Target: Sensory transduction protein regX3, a bacterial protein, shown here in a form that may be one domain of the whole: MILLLDERQQEELAQYLLERTTKTRTETMCFHLKHNWKQDSPLTEFQEGDLYICLEYRRVIVHEQEIALTIKEFDILLLLIMNPNRVFTYEVIMDLVWNEDYTYYSRKAINNHVCNLRKKLKTEPGDPDYIKSVTGIGYKFALP

Starting binder, an antibody Fv with a heavy chain (HC) and a light chain (LC), each numbered sequentially from its first residue: VH: QVQLVQSGGGLVKPGGSLRLSCAASGFSFGYYSMSWIRQAPGKGLEWVSDINQSGSNTEYADFVKGRLTISRDNVKNSMYLHMNSLRVEDTAVYYCARKIIRDSVWGQGTLVTVSA VL: EIVMTQSPGTLSLSPGETATLSCRASQMIDNVFLAWYQQRRGQAPRLLIYGASSRHTDTPDRFRGSGSGTDFILTISRLEPEDFAVYYCQYSKKGYRTFGQGTKLEIK

Modelled complex:
């Protein structure tokens, strides 16, 4: 069910989550430098059409304009784009993005966040609908 | 595999008109914004115009505004630059391009010469 | 309006040497929109570096982008004959499609 990430993607997602939970980012940077890690470690980036995402900097760019997303909107988008055309069920989205048990209220919460996310990604009339609903099941990132 | 093939261009007198064409293949053309960039002989690169995926939004550099029109046909996977009221200073190689953050794809260039 | 100024205008070096090319923005810019292009004579430009420091997949490791804010550097180590070309930086944010004037890297 969550075999959608390769080993490198899993490690980078874990690093991202670690940075969200640390008290300061300065401590995290000092730790990396102290352990002599590579300064220019490869970024985890995605590009589909005019949509660009960078995990490490939490950046979303459409039409060469930055788009501000909430934490949940970003995490949903990231999850979906990591495995294009793969359907993520409401249960899997709740587990991976919220880290919570699925309840009968979860579907509405997910739908509200996805609705807002889709509106923000559509910066101009005629922009693609990157995220597709699979009725009664969940969502996917659609490739053309 | 991803390719932009340009056509059109040539010699035209000042005040004349031309239509440049850019045919796309190997990617989903309608998912990408497209650009025209030009380069006068012996000079640097100069942005001309952009068009979004649907063609609903276009932008133009000040120096060509009102004389050039960008358009696209997503059924034919093609983009066009309609050039009118051409001037000698419009003489350049014109490139079509698909430019995104992580990548760019350029056509081979089309020479437009405006000369009396 | 943002102006991108490249220096030097021409750089004469021999194969095996290291080239350092400068690009300065007239005001602070976001690194993600800073790109470097190579144009060989008679060819269309090609992307070398995006986001100021990220190599395009076809870009050899000897090409390295660095800098932030207003000052950006392209470093080309161990110059090879095919590296002798013109290099452009570009700020590509929507509303600001500005190329630098180019640096010609020529063989000494």
């Amino acid at each position: 069910m969550i075999l959608l990430l390769d080993e490198r993607q899993q490690e980078e997602l874990a690093q991202y989550l670690l940075e969200r939970t640390t008290k300061t980012r300065t401590e995290t940077m000092c730790f990396h430098l102290k352990h002599n890690w590579k300064q220019d470690s490869p970024l985890t980036e995605f590009q589909e059409g005019d949509l660009y995402i960078c995990l490490e900097y939490r950046r979303v760019i459409v039409h060469e304009q930055e788009i501000a997303l909430t934490i949940k909107e970003f995490d949903i988008l990231l999850l979906l784009i990591m495995n294009p055309n793969r359907v993520f069920t409401y249960e899997v989205i709740m587990d991976l993005v919220w880290n919570e048990d699925y309840t009968y209220y979860s579907r509405k919460a997910i739908n509200n966040h996805v609705c807002n996310l889709r509106k923000k990604l559509k910066t101009e009339p005629g922009d693609p609908d990157y995220i597709k609903s699979v009725t009664g099941i969940g969502y996917k990132f659609a490739l053309p | 595999q991803v390719q932009l093939v340009q056509s059109g261009g040539g010699l035209v007198k000042p005040g004349g008109s031309l239509r440049l064409s850019c045919a796309a293949s190997g990617f989903s053309f309608g998912y990408y914004s497209m650009s025209w960039i030009r380069q006068a002989p012996g000079k640097g690169l100069e942005w001309v115009s952009d068009i979004n995926q649907s063609g609903s939004n276009t932008e133009y550099a000040d120096f060509v505004k009102g004389r050039l029109t960008i358009s696209r046909d997503n059924v034919k996977n093609s983009m066009y630059l309609h050039m009118n009221s051409l001037r000698v200073e419009d003489t350049a190689v014109y490139y079509c391009a698909r430019k995104i953050i992580r990548d760019s794809v350029w056509g081979q260039g089309t020479l437009v010469t405006v000369s009396a | 309006e943002i102006v991108m100024t490249q220096s030097p205008g021409t750089l004469s070096l021999s194969p095996g040497e290291t080239a350092t090319l400068s690009c300065r923005a007239s005001q602070m810019i976001d690194n993600v929109f800073l790109a470097w292009y190579q144009q060989r004579r008679g060819q269309a430009p090609r992307l070398l570096i995006y986001g100021a420091s990220s190599r395009h997949t076809d870009t050899p490791d000897r090409f390295r982008g660095s800098g932030s804010g207003t000052d950006f550097i392209l470093t080309i180590s161990r110059l090879e004959p095919e590296d002798f070309a013109v290099y452009y930086c570009q700020y590509s944010k929507k509303g600001y499609r500005t190329f630098g004037q180019g640096t010609k890297l020529e063989i000494k």

The structures and binding effects described here are computed predictions; none has been measured.

### Step 1: HC 28 and HC 102

The mutations are HC p.Ser28Phe, in CDR-H1, and HC p.Arg102His, in CDR-H3. In the parent sequence, Ser28 rests against target Pro144. Arg102 does much more: it forms a salt bridge with target Glu45, reaches that residue's backbone with a side-chain hydrogen bond, lies against Glu45, Gln47 and Tyr52, and hydrogen-bonds to Gln47 through its own backbone.

In the p.Ser28Phe and p.Arg102His variant, the bond with the target is predicted to be weaker than in the parent sequence, which stays in place. The model docks the antibody differently: Phe28 comes only within grazing distance of target Thr26, and His102 lies against Leu55, Leu78 and Met82. The loss of the arginine's charge pairing with Glu45 may contribute, though the shifted pose makes a residue-by-residue comparison unreliable.

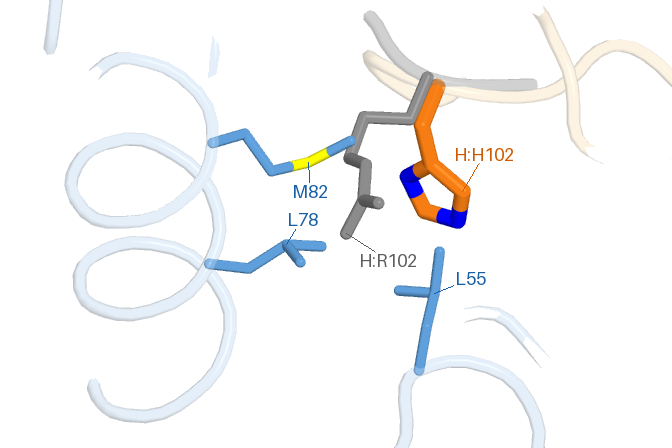
HC p.Arg102His with the old side chain in gray, the new one in orange and target residues Leu55, Leu78 and Met82 in blue, the old binder being laid onto the new pose. Dashes in these pictures mark polar contacts in a single prediction; the text follows the consensus of the predictions, so the two can differ.

### Step 2: HC 57 and HC 102

Here HC p.Asn57His, in CDR-H2, joins HC p.Arg102Asn. Asn57 sits against target Glu124, while Arg102 holds the Glu45 salt bridge and its neighboring contacts.

For this variant, binding to the target probably deteriorates by a wide margin, and the parent sequence is kept. His57 still rests on Glu124, but Asn102 makes only slight contact with Glu45 and Gln47. HC Asn52 also loses its hydrogen bond to Glu124. A likely reason is that asparagine is shorter than arginine and has no charge to offer Glu45.

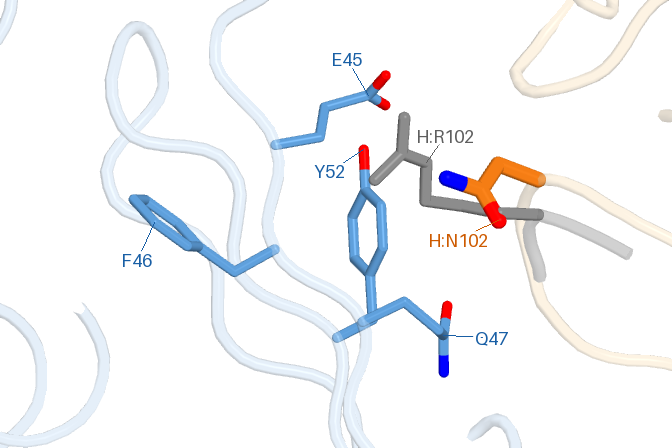
HC p.Arg102Asn near target residues Glu45, Phe46, Gln47 and Tyr52.

### Step 3: LC 50 and LC 92

Both mutations are in the light chain: p.Tyr50Lys, in the framework, and p.Ser92Arg, in CDR-L3. Tyr50 hydrogen-bonds to target Glu45 and lies against it. Ser92 is only just in reach of target Glu64.

The sequence containing LC p.Tyr50Lys and p.Ser92Arg is predicted to bind the target far more loosely, so the parent sequence stands. Arg92 does form a salt bridge with Glu64, but Lys50 finds no lasting partner. On the heavy chain, Tyr31 leaves target Tyr130, and the backbone hydrogen bonds from Ser33 to Asp50 and from Ile101 to Gln47 disappear. The new charge pair evidently doesn't make up for the rest, perhaps because lysine lacks tyrosine's aromatic ring.

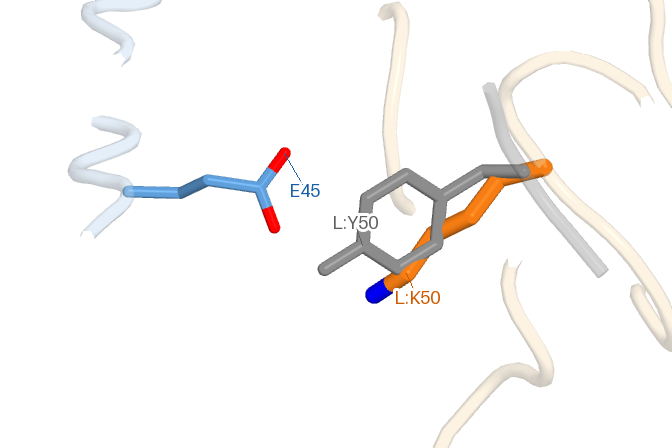
LC p.Tyr50Lys beside target residue Glu45.

### Step 4: HC 31, HC 32 and HC 102

Two CDR-H1 mutations, HC p.Tyr31Trp and p.Tyr32Phe, come with HC p.Arg102Pro. Tyr31 lies against target Pro128, Tyr130 and Pro144, and Tyr32 against Gly49. Arg102 again supplies the Glu45 salt bridge.

In silico, the triple variant's affinity declines relative to the parent sequence, which is retained. The modelled pose changes again: Trp31 meets target Arg58 and Ile71, Phe32 meets Leu55, and Pro102 has no steady contact. Proline can't replace arginine's charge, which may matter here, but the effects of the three mutations can't be separated.

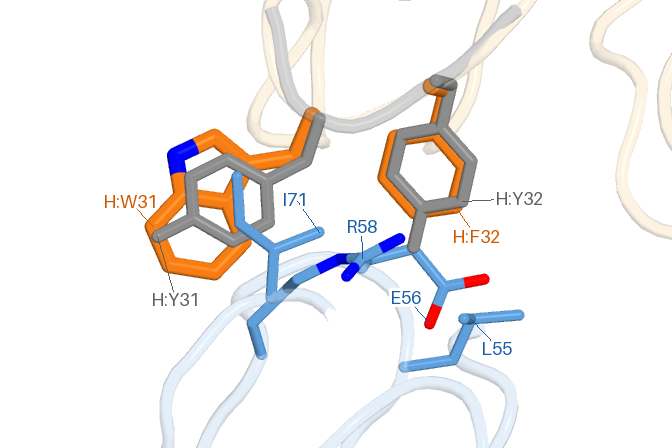
HC p.Tyr31Trp and p.Tyr32Phe near target residues Leu55, Glu56, Arg58 and Ile71, with the old binder laid onto the new pose.

### Step 5: HC 100, LC 32 and LC 33

HC p.Ile100Thr, in CDR-H3, is combined with LC p.Val32Ile and p.Phe33Leu, in CDR-L1. Ile100 sits on target Gln47. Val32 touches Tyr52, Arg59 and Ile61, and Phe33 touches Ile61 and Glu64.

In the triple variant, the bond with the target is predicted to be weaker than in the parent sequence, which carries on unchanged. Thr100 and Ile32 keep their predecessors' neighbors, but Leu33 retains only Glu64. HC Lys99 gains a salt bridge with Glu64, while the backbone pairing between LC Lys94 and Glu64 is lost. Leucine's smaller, non-aromatic side chain may explain the lost contact with Ile61.

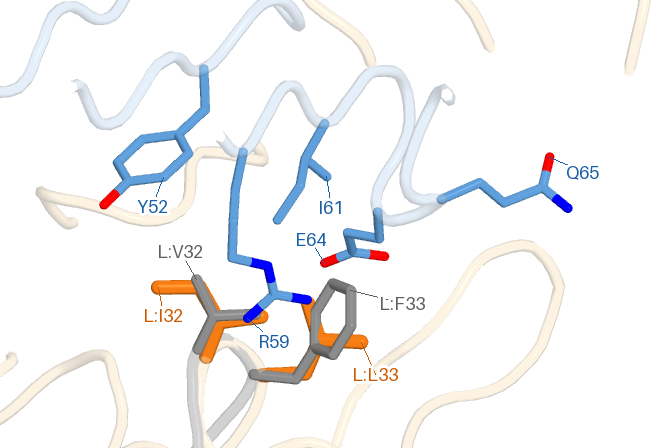
LC p.Val32Ile and p.Phe33Leu near target residues Tyr52, Arg59, Ile61, Glu64 and Gln65.

### Step 6: HC 33 and HC 52

The mutations are HC p.Ser33Phe, in CDR-H1, and HC p.Asn52Arg, in CDR-H2. Ser33 hydrogen-bonds to target Asp50 and His63 with its side chain, and to Asp50 with its backbone as well. Asn52 hydrogen-bonds to Glu124 and rests on it.

For this variant, binding to the target probably improves, and both mutations enter the parent sequence. Phe33 keeps the backbone hydrogen bond and lies against Asp50, His63 and Glu64. Arg52 forms salt bridges with Glu124 and Asp127 and hydrogen bonds to His63 and Thr123. Some contacts vanish, including the hydrogen bonds from HC Ser54 and Ser56 to the backbone of Pro125. Arginine's positive charge suits this acidic patch, a plausible reason for the gain, though Phe33 may share in it.

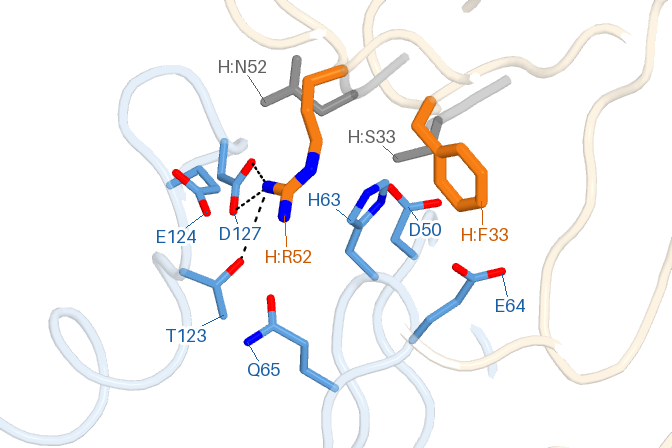
HC p.Asn52Arg and p.Ser33Phe near target residues Asp50, His63, Glu64, Gln65, Thr123, Glu124 and Asp127.

### Step 7: HC 102, LC 50 and LC 92

HC p.Arg102Asn returns, now with LC p.Tyr50His and p.Ser92Tyr. Arg102 and LC Tyr50 both engage target Glu45, and in the current parent sequence LC Ser92 hydrogen-bonds to Glu64.

The sequence containing these three mutations is predicted to bind the target far more loosely, and none is carried forward. Asn102 touches only Gln47, His50 has little left of Glu45, and Tyr92 merely brushes Glu64. LC Lys94 gains contacts with Glu64, but these don't offset the predicted loss. Weaker engagement of the negatively charged Glu45 from both chains is a reasonable suspect.

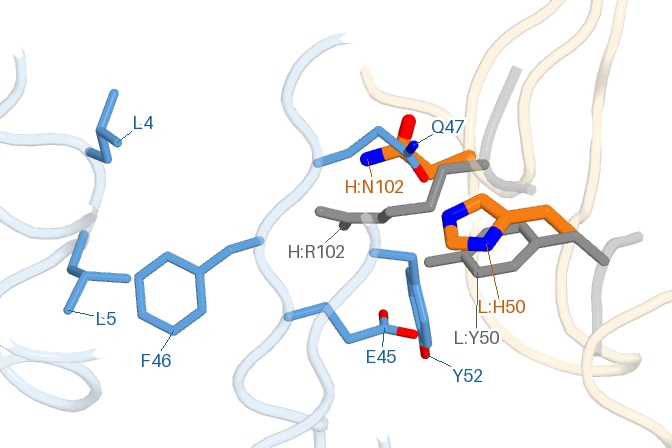
HC p.Arg102Asn and LC p.Tyr50His near target residues Leu4, Leu5, Glu45, Phe46, Gln47 and Tyr52.

### Step 8: HC 54 and HC 102

HC p.Ser54His, in CDR-H2, accompanies HC p.Arg102Asn. Ser54 rests on target Gly126, and Arg102 has its usual set of contacts around Glu45.

In silico, this variant's affinity declines sharply relative to the parent sequence, which remains. His54 still sits on Gly126, whereas Asn102 holds on to Gln47 alone. HC Tyr31 also loses Gly49 and Tyr130, and HC Asn57 loses its hydrogen bond to Glu124. The missing charge at position 102 is again the likeliest reason, since His54 keeps its predecessor's contact.

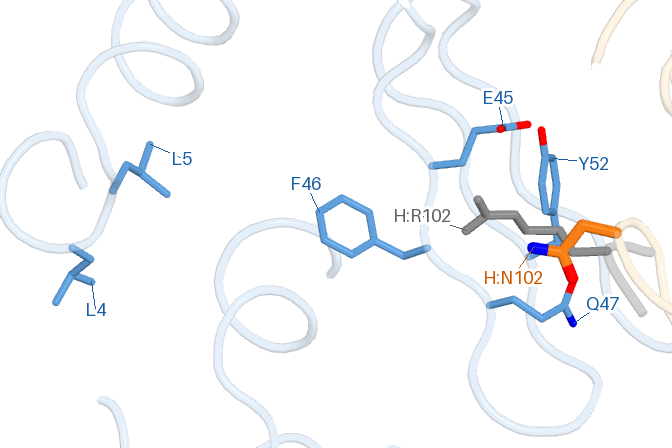
HC p.Arg102Asn near target residues Leu4, Leu5, Glu45, Phe46, Gln47 and Tyr52.

### Step 9: HC 101 and LC 93

HC p.Ile101Lys, in CDR-H3, is paired with LC p.Lys93Gly, in CDR-L3. Ile101 lies against target Tyr52 and Ile61, and its backbone hydrogen-bonds to Gln47. Lys93 is only marginally in touch with Glu64.

In this variant, the bond with the target is predicted to be much weaker than in the parent sequence, which is kept. The model can't place the antibody reliably, so no new contacts can be read. One plausible cause is the charged lysine replacing a hydrophobic side chain beside Tyr52 and Ile61.

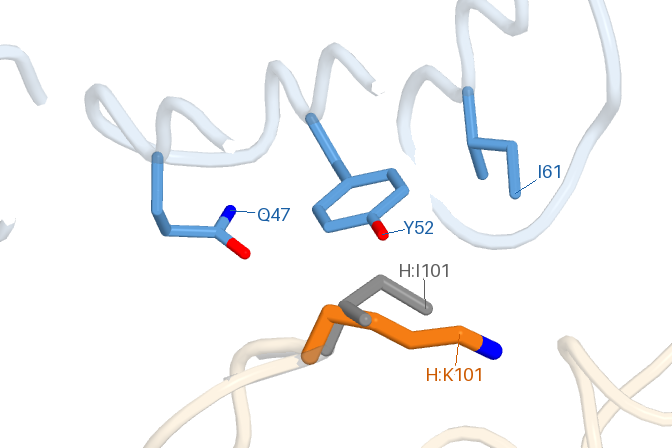
HC p.Ile101Lys near target residues Gln47, Tyr52 and Ile61, with the variant laid onto the earlier design's pose.

### Step 10: LC 92, LC 94 and LC 97

Three CDR-L3 residues change: LC p.Ser92Tyr, p.Lys94Ser and p.Arg97Tyr. Ser92 hydrogen-bonds to target Glu64. Lys94 pairs with Glu64 backbone to backbone, forms a salt bridge with Glu124, and both hydrogen-bonds to and rests on Gln65. Arg97 forms a salt bridge with Glu64.

For the triple variant, binding to the target probably persists about unchanged, and the parent sequence is not replaced. Ser94 keeps a backbone hydrogen bond to Glu64, Tyr97 hydrogen-bonds to the same residue, and Tyr92 barely reaches it. HC Gln53 picks up contacts with His63 and Glu124. The polar replacements may preserve enough of the Glu64 contact to compensate for two lost positive charges.

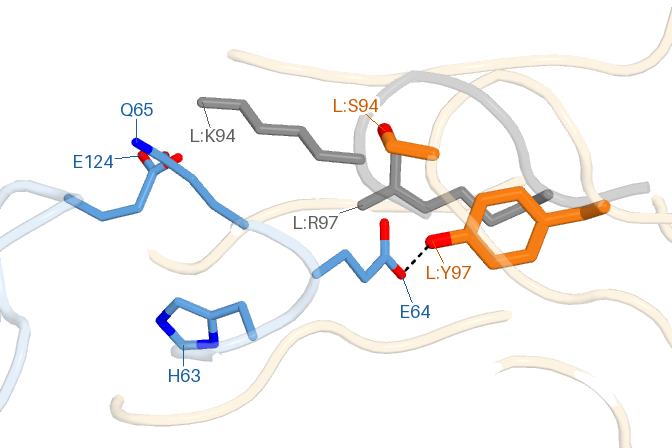
LC p.Lys94Ser and p.Arg97Tyr near target residues His63, Glu64, Gln65 and Glu124.

### Step 11: HC 53, HC 100 and LC 32

The mutations are HC p.Gln53Tyr, in CDR-H2, HC p.Ile100Thr and LC p.Val32Phe. Gln53 hydrogen-bonds to target Asp50 and lies against Pro128. Ile100 sits on Gln47, and Val32 on Arg59 and Ile61.

The sequence containing all three is predicted to bind the target more tightly, and it becomes the parent sequence. Tyr53 keeps the Asp50 hydrogen bond and spreads over Asp50, Asp127 and Pro128. Thr100 stays on Gln47. Phe32 covers Tyr52, Cys54, Tyr57, Arg59 and Ile61. The larger aromatic side chains probably help by covering more of the target, though the trial doesn't show which mutation matters most.

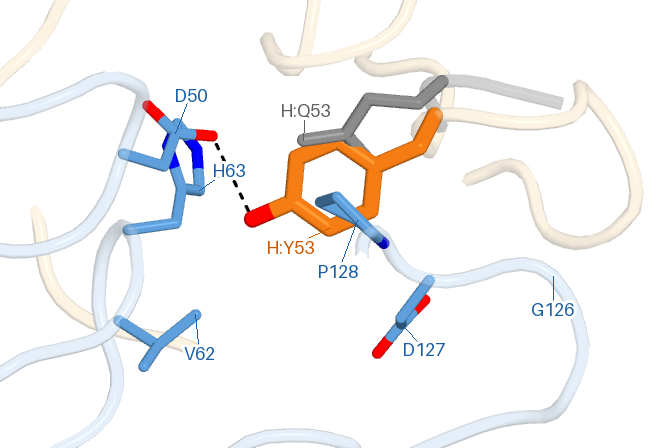
HC p.Gln53Tyr near target residues Asp50, Val62, His63, Gly126, Asp127 and Pro128.

### Step 12: HC 28 and HC 31

Two CDR-H1 residues become asparagine: HC p.Ser28Asn and p.Tyr31Asn. Ser28 touches target Pro144, and Tyr31 lies against Pro128, Tyr130 and Pro144.

In silico, the double variant's affinity improves over the parent sequence, and both asparagines are carried forward. Asn28 stays on Pro144, while Asn31 has only faint contact with Asp50, Pro128 and Pro144. Elsewhere, the backbone of HC Lys99 gains a hydrogen bond to His63, and LC Arg97 settles against Glu64. The direct contacts at position 31 shrink, so they don't explain the predicted gain.

### Step 13: LC 92 and LC 94

LC p.Ser92Ile and p.Lys94Asp both face target Glu64. Ser92 hydrogen-bonds to it, and Lys94 pairs with it backbone to backbone.

In the double variant, the bond with the target is predicted to be much weaker than in the parent sequence, which holds. Ile92 rests on Glu64, but Asp94 has almost no contact with it. The HC Lys99 hydrogen bond to His63 goes too. Placing a negative aspartate near a negative glutamate probably causes repulsion.

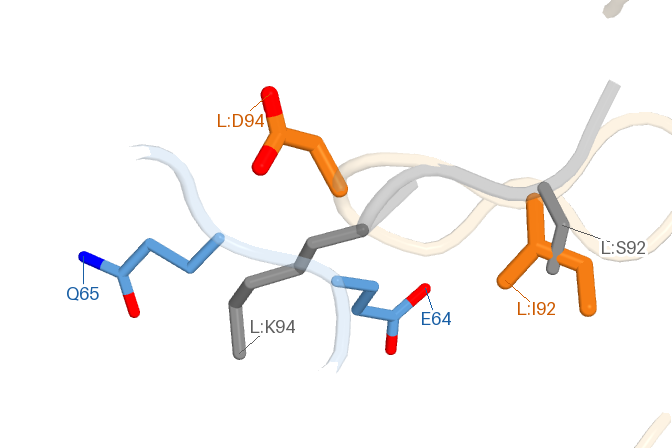
LC p.Lys94Asp and p.Ser92Ile near target residues Glu64 and Gln65.

### Step 14: LC 94 and LC 97

LC p.Lys94Arg and p.Arg97Leu alter the same loop. Lys94 holds Glu64 through paired backbones, and Arg97 forms a salt bridge with Glu64 and lies against it.

For this variant, binding to the target probably deteriorates, leaving the parent sequence as it was. Arg94 preserves the backbone pairing, but Leu97 has no steady contact. Leucine can't form a salt bridge, which likely accounts for at least part of the predicted loss.

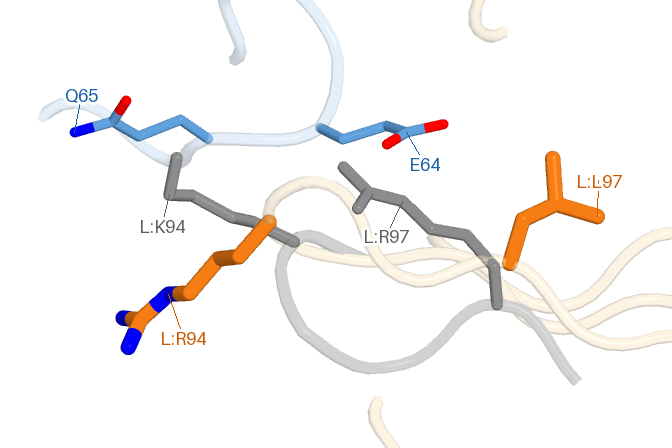
LC p.Lys94Arg and p.Arg97Leu near target residues Glu64 and Gln65.

### Step 15: HC 28, HC 33 and LC 97

HC p.Asn28Ser and p.Phe33Ser restore the starting residues, while LC p.Arg97Lys keeps a positive charge. Asn28 rests on target Pro144. Phe33 lies against His63 and hydrogen-bonds to Asp50 through its backbone. Arg97 engages Glu64.

The sequence containing these three mutations is predicted to bind the target more loosely, so the parent sequence stays. Ser28 hydrogen-bonds to the backbone of Pro144, Ser33 adds a side-chain hydrogen bond to Asp50, and Lys97 retains the salt bridge. The local contacts look sound; losing the aromatic ring at position 33 may matter, but they don't settle it.

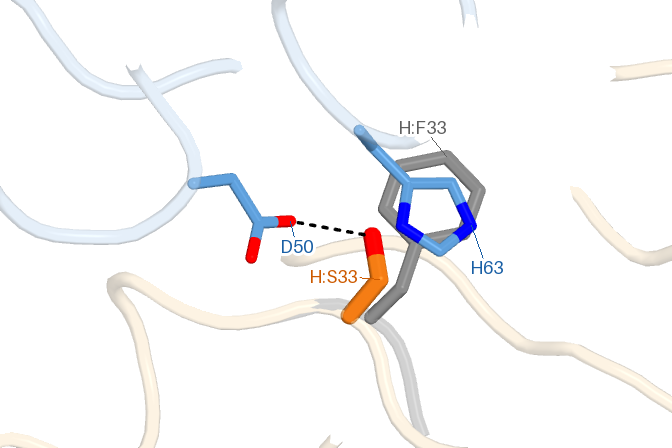
HC p.Phe33Ser near target residues Asp50 and His63.

### Step 16: HC 99 and LC 53

HC p.Lys99Phe, in CDR-H3, comes with LC p.Ser53Gly, in CDR-L2. The backbone of Lys99 hydrogen-bonds to target His63, and Ser53 has no steady contact with the target.

In silico, the double variant's affinity declines relative to the parent sequence, which is retained. Phe99 only skims Asp50 and His63, Gly53 remains without a partner, and LC Arg97 no longer rests on Glu64. Replacing a positive side chain with a hydrophobic one may suit this acidic surroundings poorly.

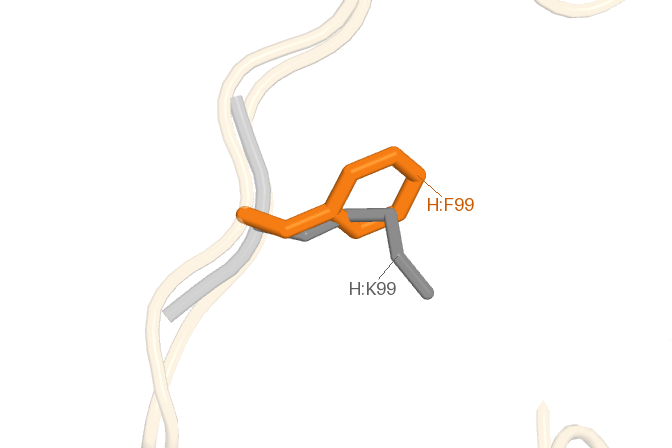
HC p.Lys99Phe, with no target residue close enough to be drawn.

### Step 17: HC 31 and HC 53

HC p.Asn31Tyr and p.Tyr53Gln restore two starting residues. Asn31 has slight contact with target Asp50, Pro128 and Pro144. Tyr53 hydrogen-bonds to Asp50 and covers Asp50, Asp127 and Pro128.

In this variant, the bond with the target is predicted to be weaker than in the parent sequence, which is again unchanged. Tyr31 lies against Pro144, and Gln53 keeps the Asp50 hydrogen bond but touches only Pro128 besides. The smaller contact of glutamine, which has no aromatic ring, is a likely contributor.

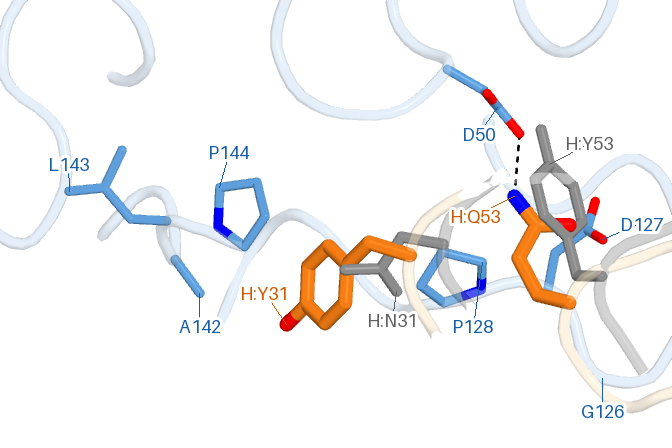
HC p.Tyr53Gln and p.Asn31Tyr near target residues Asp50, Gly126, Asp127, Pro128, Ala142, Leu143 and Pro144.

### The final design

The best design overall is the parent sequence formed at step 12. It combines HC Asn28, Asn31, Phe33, Arg52, Tyr53 and Thr100 with LC Phe32, and its predicted binding is far stronger than the starting binder's.

Final sequence: VH: QVQLVQSGGGLVKPGGSLRLSCAASGFNFGNYFMSWIRQAPGKGLEWVSDIRYSGSNTEYADFVKGRLTISRDNVKNSMYLHMNSLRVEDTAVYYCARKTIRDSVWGQGTLVTVSA VL: EIVMTQSPGTLSLSPGETATLSCRASQMIDNFFLAWYQQRRGQAPRLLIYGASSRHTDTPDRFRGSGSGTDFILTISRLEPEDFAVYYCQYSKKGYRTFGQGTKLEIK

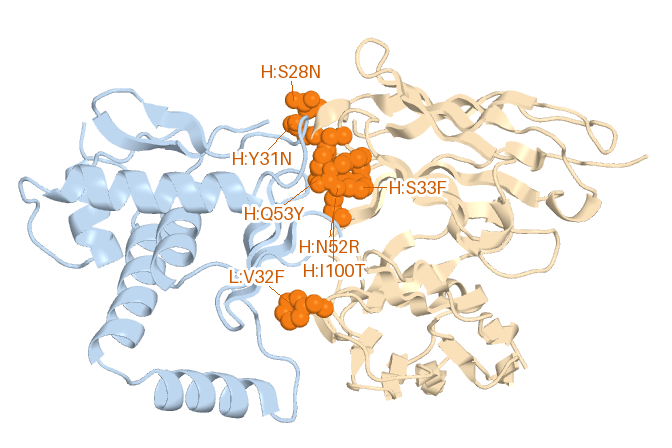
The whole final complex, with the target in pale blue, the binder in pale orange and the side chains that differ from the start shown as orange spheres.

### What this target wants from a binder

The predictions favor positive side chains facing the target's acidic residues. HC Arg102 is the clearest case: histidine, proline and asparagine all accompany losses, and asparagine does so with three different sets of partners. It is never tested alone, but keeping arginine opposite Glu45 is the safest reading. HC Arg52 plausibly plays a similar role near Glu124 and Asp127.

Around Glu64, LC positions 94 and 97 call for more nuance. Aspartate at 94 and leucine at 97 both appear in weaker variants, yet serine and tyrosine there, changed together, come out about even in an earlier parent. Avoiding negative charge at 94 and keeping a polar or positive residue at 97 fits these results, although even the conservative swaps to arginine and lysine occur in weaker combinations.

Aromatic side chains are favored at HC 33 and 53 and at LC 32, and LC 33 and 50 are best left as phenylalanine and tyrosine. HC 101 should probably stay hydrophobic. At HC 31, asparagine does better than tyrosine or tryptophan in the combinations tried, for reasons the contacts don't reveal. HC Thr100 appears in both a weaker and a stronger variant, so its own effect remains open.